# Designing a minibinder for a YdhG-like protein

The target is a bacterial YdhG-like domain-containing protein.

Target sequence: MPEKKPTKDPAAAVVEKIASYPAPYDAVGKRLHEVILEAAPELQPRLFYGMPGYAKGKGPILCHFIAEKYISFGLSEKANVVAGEGASDKLMPSGWFLTELDDATEKRISEIVRQAVQ

Starting binder: SSEGEADLTFLAGQLLARAEKRLGVDQYEISEEEAEEEMRELKRFIIALGKREGYPSDPSLLTYADIQAIIAKYADEISEKLREILERRRRRQ

Here is the predicted structure of the unmutated complex.
């Protein structure tokens, strides 16, 4: 039986990772985290290859992001649906770049996340 | 710079997520250390493919568009590499 190493609460690990991002993306990332969870409360945060990620329980990651000089935000679930069984990994979605979250951008992200969860 | 490194991590993560969903596995099934090793292996492979096309080996010197072009051109080889990584994970359980 493989043994998982003890870790912090997965949600706390995501919050810590976001806090480690260079300004202003510690603050923008914190707000993005809130927008995602407000849009889809059934998602739970966990690290995905060291990035903030969001999934229903132990299900596949539905969205994730990383920040440095901008935030790269992407949906994994919609990419897999489009790819289908016979498709290849020849074209990867680039996601969205964002540098700030104004009200219109938050609304757009909320709509994207709500649709991805459906 | 760290911009290229973050972009490579992001795009490699999307490749892994797609492959994990297709194979019915999840990064949750392995330790964070094992996940980091899988990510490093995939990034190294992509960098090596880029070098064939004359792209720099240092990921901080790659643009997002450079990385997308490498992935698009070598999609079949990357798909096989992803299968190798995830099948090795399955054998470990």
């Amino acid at each position: 039986m493989p043994e998982k190493k003890p870790t912090k609460d997965p949600a706390a690990a995501v919050v810590e990772k976001i806090a480690s991002y260079p300004a202003p993306y510690d603050a923008v990332g914190k707000r993005l985290h809130e927008v995602i969870l407000e849009a889809a409360p059934e998602l739970q945060p966990r690290l995905f290859y060291g990035m903030p990620g969001y999934a229903k329980g132990k299900g596949p990651i539905l969205c994730h992001f990383i920040a440095e000089k901008y935030i790269s935000f992407g949906l994994s679930e919609k990419a897999n649906v489009v790819a289908g069984e016979g498709a290849s990994d020849k074209l990867m979605p680039s996601g969205w770049f964002l540098t700030e979250l104004d009200d219109a951008t938050e609304k757009r992200i909320s709509e994207i996340v709500r649709q991805a969860v459906q | 710079s760290s911009e290229g490194e973050a972009d490579l991590t992001f795009l490699a993560g999307q490749l892994l997520a797609r492959a994990e969903k297709r194979l019915g596995v999840d990064q949750y099934e392995i330790s964070e250390e094992e996940a980091e090793e899988e990510m490093r292996e995939l990034k190294r492979f992509i960098i090596a493919l880029g070098k064939r096309e004359g792209y720099p080996s240092d990921p901080s010197l790659l643009t997002y568009a450079d990385i997308q072009a490498i992935i698009a051109k070598y999609a079949d080889e990357i798909s096989e590499k992803l299968r190798e990584i995830l099948e090795r994970r399955r054998r470990r359980q």

All structures and binding outcomes here are computed estimates, and none has been measured.

## Arginine for Glu3, aspartate for Glu20

Problem: Would arginine in place of Glu3 and aspartate in place of Glu20, both in the binder's first helix, tighten or loosen its predicted grip?

Solution: Loosen it. Arg3 reaches the target's Glu68 and hydrogen-bonds to its Tyr70 backbone, but the shorter Asp20 loses Glu20's hydrogen bond to the target's Tyr49, which may be the cost. The starting design remains the template, the best design so far.

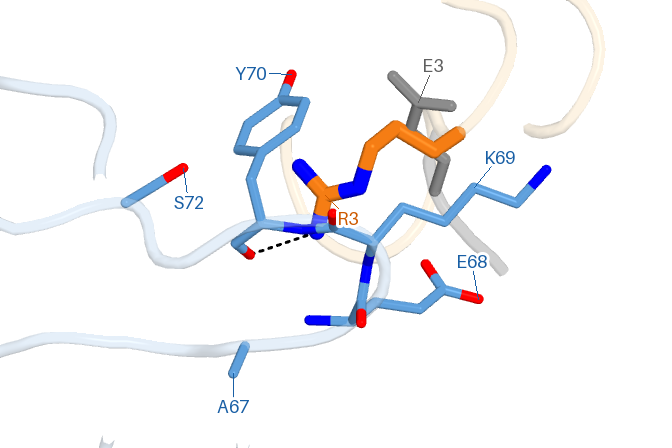
Arginine (orange) replaces Glu3 (gray) near target residues Glu68, Lys69 and Tyr70 (blue). Here and below, any dashes link polar atoms that lie close in one sampled model; the text counts only contacts that most of the models share.

## Glutamate for Gln27, phenylalanine for Tyr64

Problem: What is the predicted effect on binding of glutamate in place of loop residue Gln27 and phenylalanine in place of third-helix Tyr64?

Solution: Positive. Glu27 stays against the target's Phe48 and Tyr49 and adds a salt bridge to its Arg46. Phe64 keeps touching the target's Phe97 but leaves Ser94. The new charge pair plausibly helps, though neither replacement is tested alone. This mutant becomes the template.

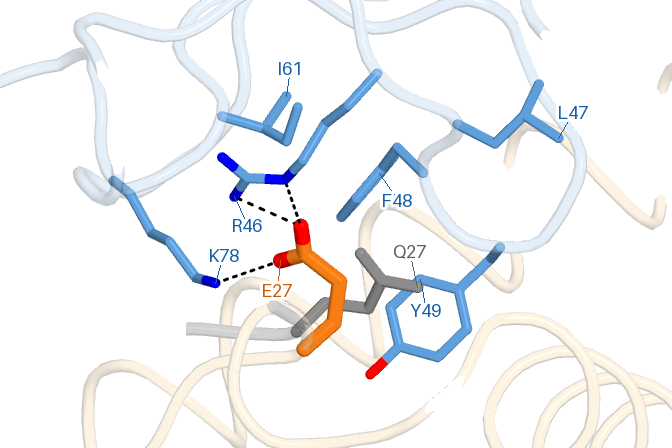
Glutamate replaces Gln27 near the target's Arg46, Phe48 and Tyr49.

## Glutamine for Glu3, phenylalanine for Thr9

Problem: Briefly, what do glutamine in place of Glu3 and phenylalanine in place of Thr9 do to predicted binding?

Solution: They impair it. Gln3 gains hydrogen bonds to the target's Tyr70 and Lys69 backbone. Phe9, in the first helix, adds the target's Tyr49 to its neighbors Met51 and Ile66. These gains don't explain the decline, though the ring may be too bulky. The template stands.

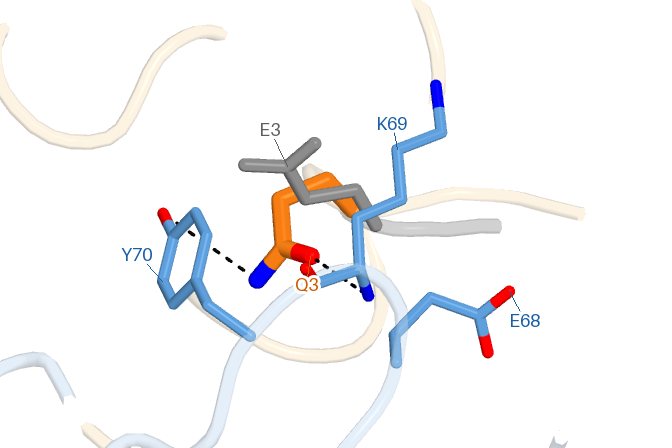
Glutamine replaces Glu3 beside the target's Glu68, Lys69 and Tyr70.

## Serine for Phe10, isoleucine for Glu27

Problem: What would you expect from serine in place of first-helix Phe10 and isoleucine in place of Glu27?

Solution: Expect much weaker binding. Phe10 nestles among the target's His64, Ile66, Ser72, Phe73 and Gly74, a surface that little serine only grazes. Ile27 cannot pair with the target's Arg46, and the binder shifts position. Both losses probably matter, and neither replacement is kept.

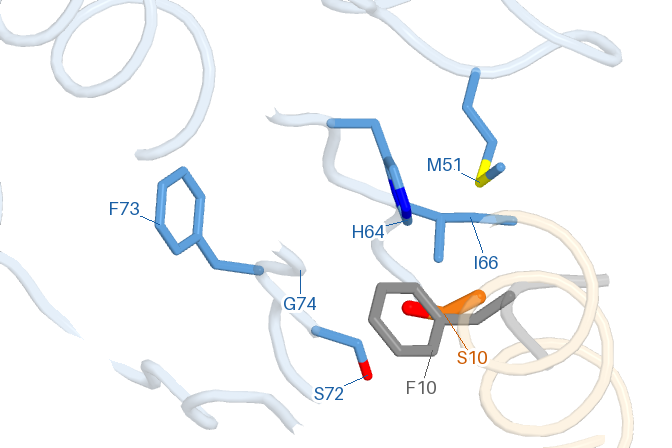
Serine replaces Phe10 near the target's His64, Ile66, Ser72, Phe73 and Gly74.

## Glutamine for Glu36, leucine for Phe64

Problem: If the binder carried glutamine in place of second-helix Glu36 and leucine in place of Phe64, would predicted binding get stronger?

Solution: No, it would stay about the same. Gln36 gives up only a faint contact with the target's Gly50. Leu64 still meets the target's Phe97, suggesting that an aliphatic side chain can serve here too. The template is unchanged.

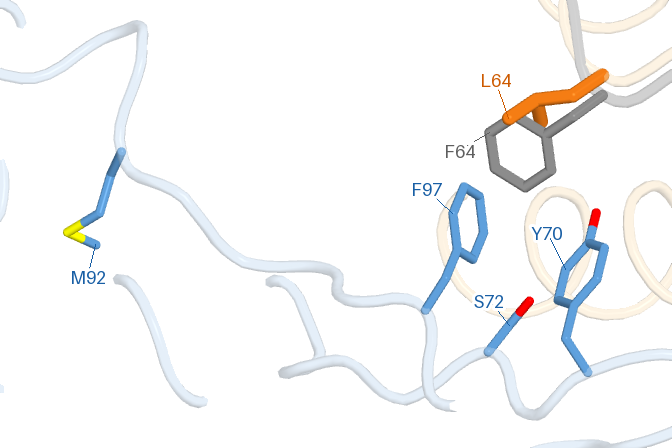
Leucine replaces Phe64 near the target's Met92 and Phe97.

## Glutamate for Asp7, methionine for Gln68

Problem: Would glutamate in place of first-helix Asp7 and methionine in place of third-helix Gln68 tighten or loosen the modelled grip?

Solution: Loosen it. Glu7 keeps the hydrogen bond to the target's Tyr70 and adds one to Ser72, while position 68 moves from the target's Leu91 to Met92. The contacts offer no clear reason for the setback. Both replacements are dropped.

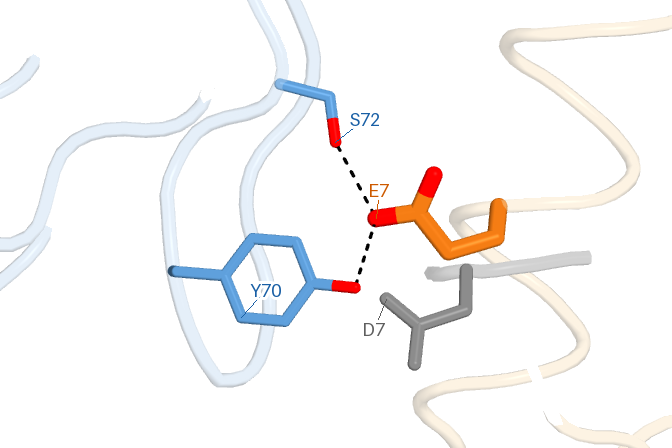
Glutamate replaces Asp7 beside the target's Tyr70 and Ser72.

## Glutamine for Glu3, arginine for Ala72

Problem: How do glutamine in place of Glu3 and arginine in place of third-helix Ala72 affect predicted binding?

Solution: Positively. Gln3 hydrogen-bonds to the target's Lys69 and Tyr70 backbone and touches Glu68, where a neutral amide may fit better than another acid. The binder's Ser1 also bonds to that glutamate. Position 72 has no lasting target contact before or after, though an indirect effect is possible.

This mutant becomes the template. Since Gln3 appears in both, the result casts suspicion on Phe9 in the earlier pairing.

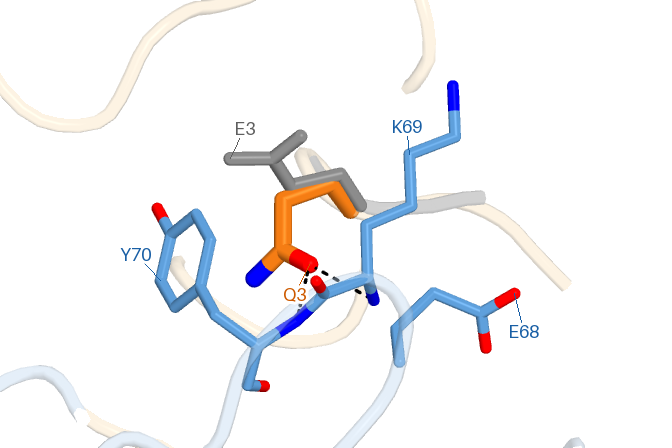
Glutamine replaces Glu3 next to the target's Glu68, Lys69 and Tyr70.

## Glutamate for Gln14, tryptophan for Glu38

Problem: Briefly, what do glutamate in place of first-helix Gln14 and tryptophan in place of second-helix Glu38 mean for predicted binding?

Solution: No real effect. Glu14 loses Gln14's hydrogen bonds to the target's His64 and Leu75 backbone, while Trp38 turns a glancing contact with the target's Tyr49 into a fuller one. The binder shifts, and gains may offset losses. The template stays.

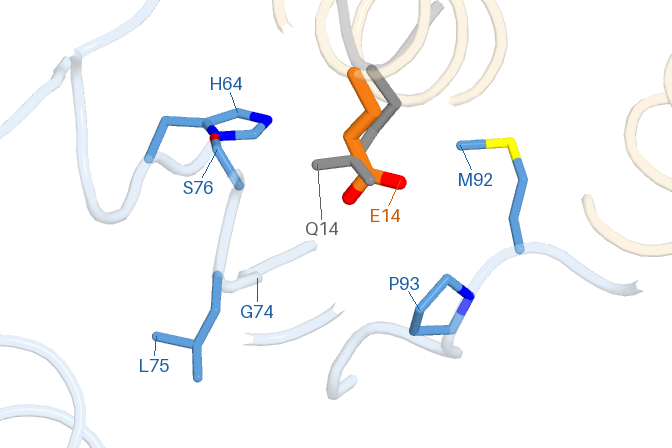
Glutamate replaces Gln14 near the target's His64, Leu75 and Met92.

## Leucine for Gln3, alanine for Gly13

Problem: What would you expect with leucine in place of Gln3 and alanine in place of first-helix Gly13?

Solution: Expect weaker binding, likely. Leucine's side chain cannot hydrogen-bond to the target's backbone and merely brushes its Lys69. Ala13 reaches the target's Phe48 and Tyr49, but the binder's Ala17 and Glu20 lose close contact with those rings, so the added methyl may act as a wedge. Neither replacement is kept.

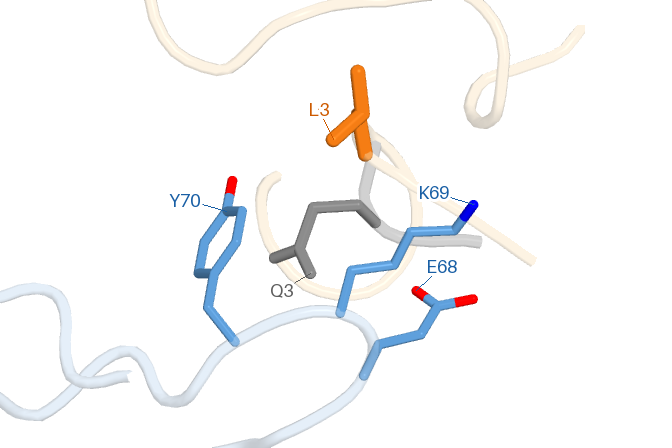
Leucine replaces Gln3 near the target's Glu68, Lys69 and Tyr70.

## Threonine for Ala17, tyrosine for Phe64

Problem: With threonine in place of first-helix Ala17 and tyrosine back in place of Phe64, would predicted binding get stronger?

Solution: No, it would weaken instead. Thr17 keeps the target's Phe48 and adds Ser76, and Tyr64 still meets its Phe97, so the contacts reveal little. Threonine suits helices less well than alanine, and the restored hydroxyl at 64 may be unwelcome beside a nonpolar ring. The template holds.

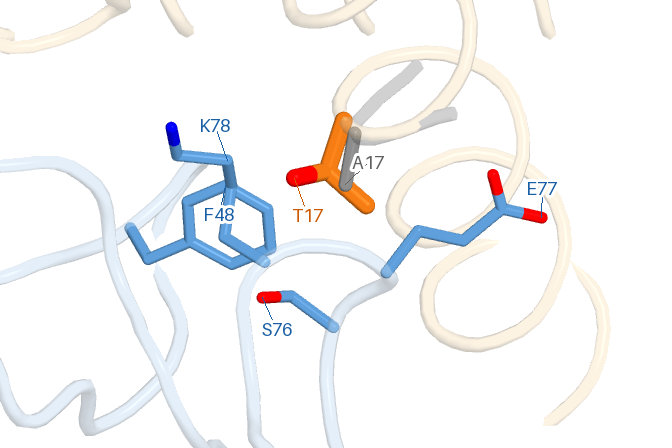
Threonine replaces Ala17 near the target's Phe48 and Ser76.

## Aspartate for Glu27, alanine for Glu32

Problem: Would aspartate in place of Glu27 and alanine in place of second-helix Glu32 tighten or loosen the predicted grip?

Solution: Neither, likely. Asp27 loses a salt bridge that Glu27 makes to the target's Lys78 but keeps the one to Arg46, suggesting that either acid will do. Ala32 forfeits only a marginal contact with the target's Leu47. The template is retained.

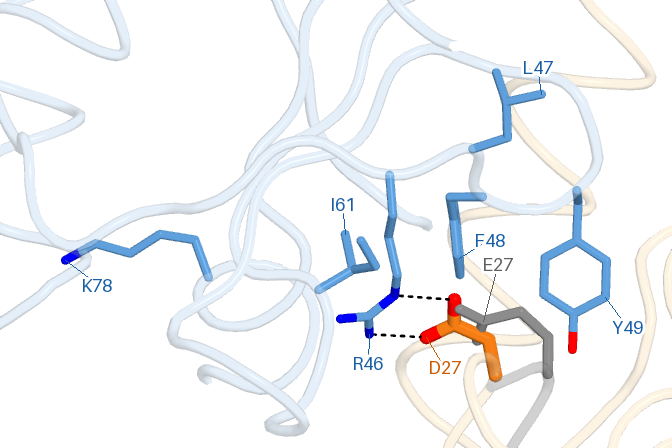
Aspartate replaces Glu27 near the target's Arg46 and Lys78.

## Tyrosine for Asp7, phenylalanine for Tyr28

Problem: What is the predicted effect on binding of tyrosine in place of Asp7 and phenylalanine in place of loop residue Tyr28?

Solution: Strongly negative. Tyr7 abandons the hydrogen bond to the target's Tyr70 and leans on its Phe97 instead. Phe28 lies against the target's Arg46 and Lys58 just as Tyr28 does, making position 7 the likelier cause. The mutant is discarded.

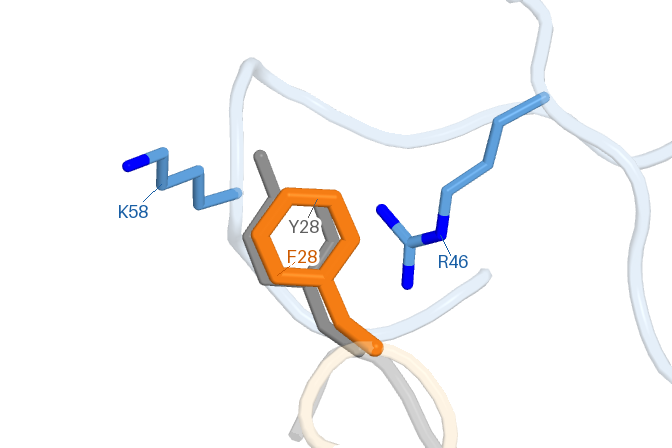
Phenylalanine replaces Tyr28 beside the target's Arg46 and Lys58.

## Tyrosine for Arg22, asparagine for Glu32

Problem: Briefly, what do tyrosine in place of first-helix Arg22 and asparagine in place of Glu32 do to computed binding?

Solution: Essentially nothing. Tyr22 gives up the salt bridge to the target's Asp89, while Asn32 settles against its Leu47. Either the bridge is worth little or the changes cancel. The template carries on.

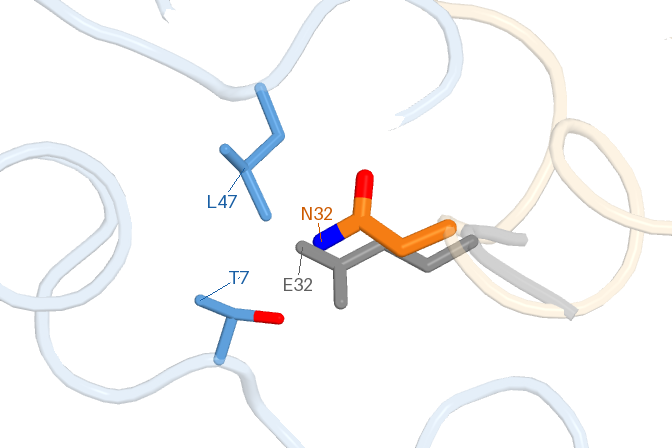
Asparagine replaces Glu32 near the target's Thr7 and Leu47.

## Isoleucine for Thr9, phenylalanine for Glu20

Problem: What would you expect from isoleucine in place of Thr9 and phenylalanine in place of Glu20?

Solution: Expect stronger binding, probably. Ile9 offers the target's Met51 and Ile66 a wholly nonpolar partner, smaller than phenylalanine. Phe20 sacrifices a hydrogen bond to the target's Tyr49 and a salt bridge to its Lys78, but sets a ring against that tyrosine. The binder's Asp7 also gains a hydrogen bond to the target's Ser72.

Better hydrophobic contact could explain the gain, though the credit cannot be divided. This mutant becomes the template.

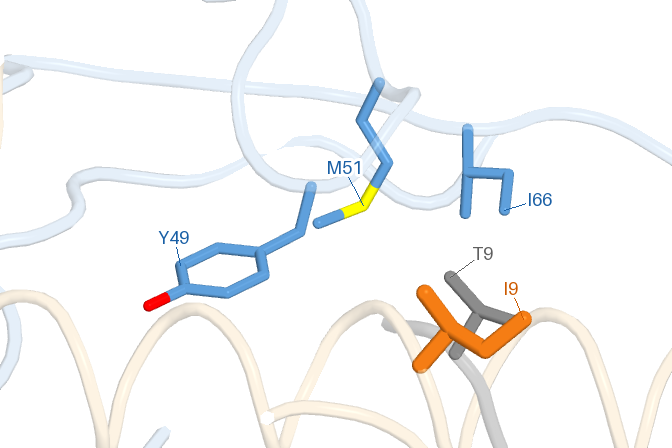
Isoleucine replaces Thr9 near the target's Tyr49, Met51 and Ile66.

## Isoleucine for Gln3, serine for Ala35

Problem: If the binder carried isoleucine in place of Gln3 and serine in place of second-helix Ala35, would predicted binding strengthen?

Solution: No, it would weaken sharply. Ile3 touches the target's Glu68, Lys69 and Tyr70 but loses the backbone hydrogen bonds, and the binder's Asp7 loses its bond to the target's Ser72. Ser35 still meets the target's Tyr49. The echo of the leucine mutant points toward position 3, without clearing serine. The template stays.

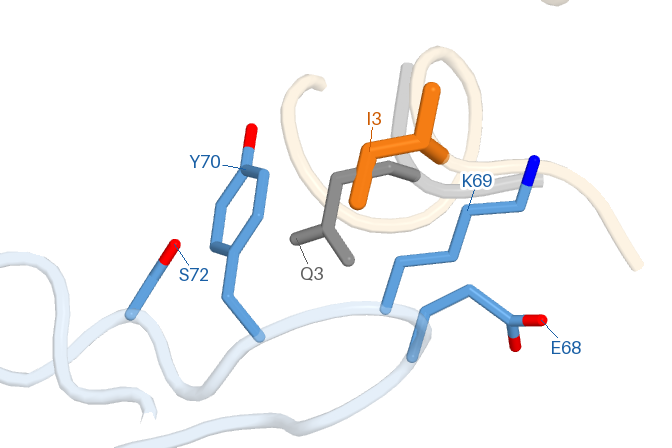
Isoleucine replaces Gln3 beside the target's Glu68, Lys69 and Tyr70.

## Aspartate for Ser2, tyrosine for Phe10

Problem: Would aspartate in place of Ser2, near the binder's N-terminus, and tyrosine in place of Phe10 tighten or loosen the modelled grip?

Solution: Loosen it. Asp2, like serine, only skims the target's Glu68, but brings a like charge near it. Tyr10 hydrogen-bonds to the target's Phe73 and Gly74 backbone, yet loses contact with Phe65 and Gly95 and the backbone bond to His64. The hydroxyl may unseat the ring. Neither replacement is kept.

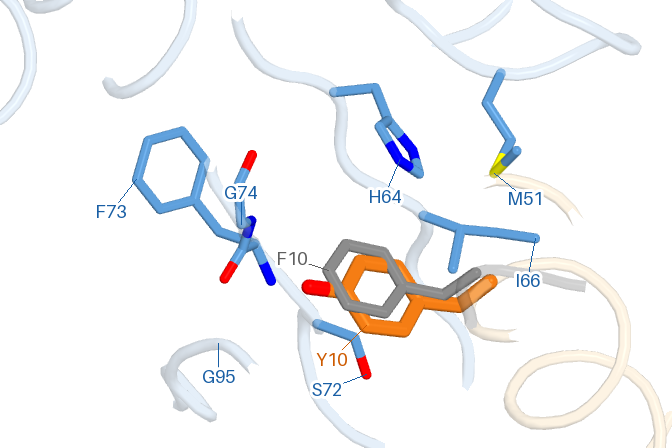
Tyrosine replaces Phe10 among the target's His64, Ile66, Phe73, Gly74 and Gly95.

## What this target wants

The best design carries Gln3, Ile9, Phe20, Glu27, Phe64 and Arg72. It is predicted to bind far better than the starting design, with a confidently modelled interface in which Arg72 now touches the target's Met92.

Final binder: SSQGEADLIFLAGQLLARAFKRLGVDEYEISEEEAEEEMRELKRFIIALGKREGYPSDPSLLTFADIQAIIRKYADEISEKLREILERRRRRQ

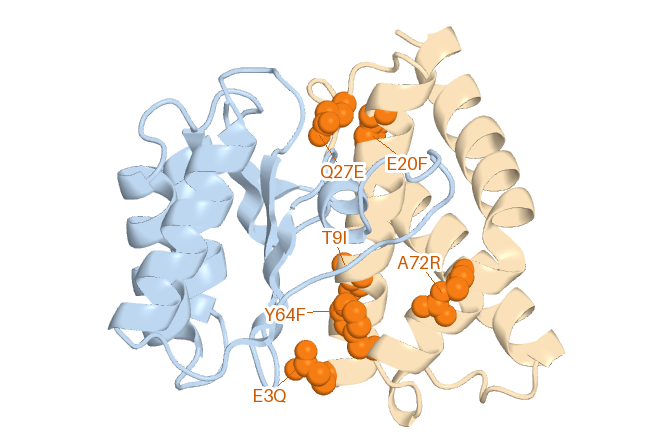
The final complex shows the target in pale blue, the binder in pale orange and the changed side chains as orange spheres.

Because replacements come in pairs, the lessons for single positions are inferences. The predictions favor a first helix built around Phe10, seated on the target's strands between His64 and Gly74, with Ile9 against the target's Met51 and Ile66. The helix's near end favors polar partners: Gln3 for the target's Lys69 and Tyr70 backbone, and Asp7 for its Tyr70 and Ser72.

Farther along, the models favor small Ala17 by the target's Phe48, aromatic Phe20 against its Tyr49, an acid at binder position 27 for its Arg46, and phenylalanine or leucine at binder position 64 for its Phe97. Binder positions 22, 32 and 36 appear tolerant.

The predictions argue against arginine or aliphatic side chains at binder position 3, larger residues at 7, an aromatic ring at 9, serine or tyrosine at 10, aspartate at 20, and losing the negative charge at 27.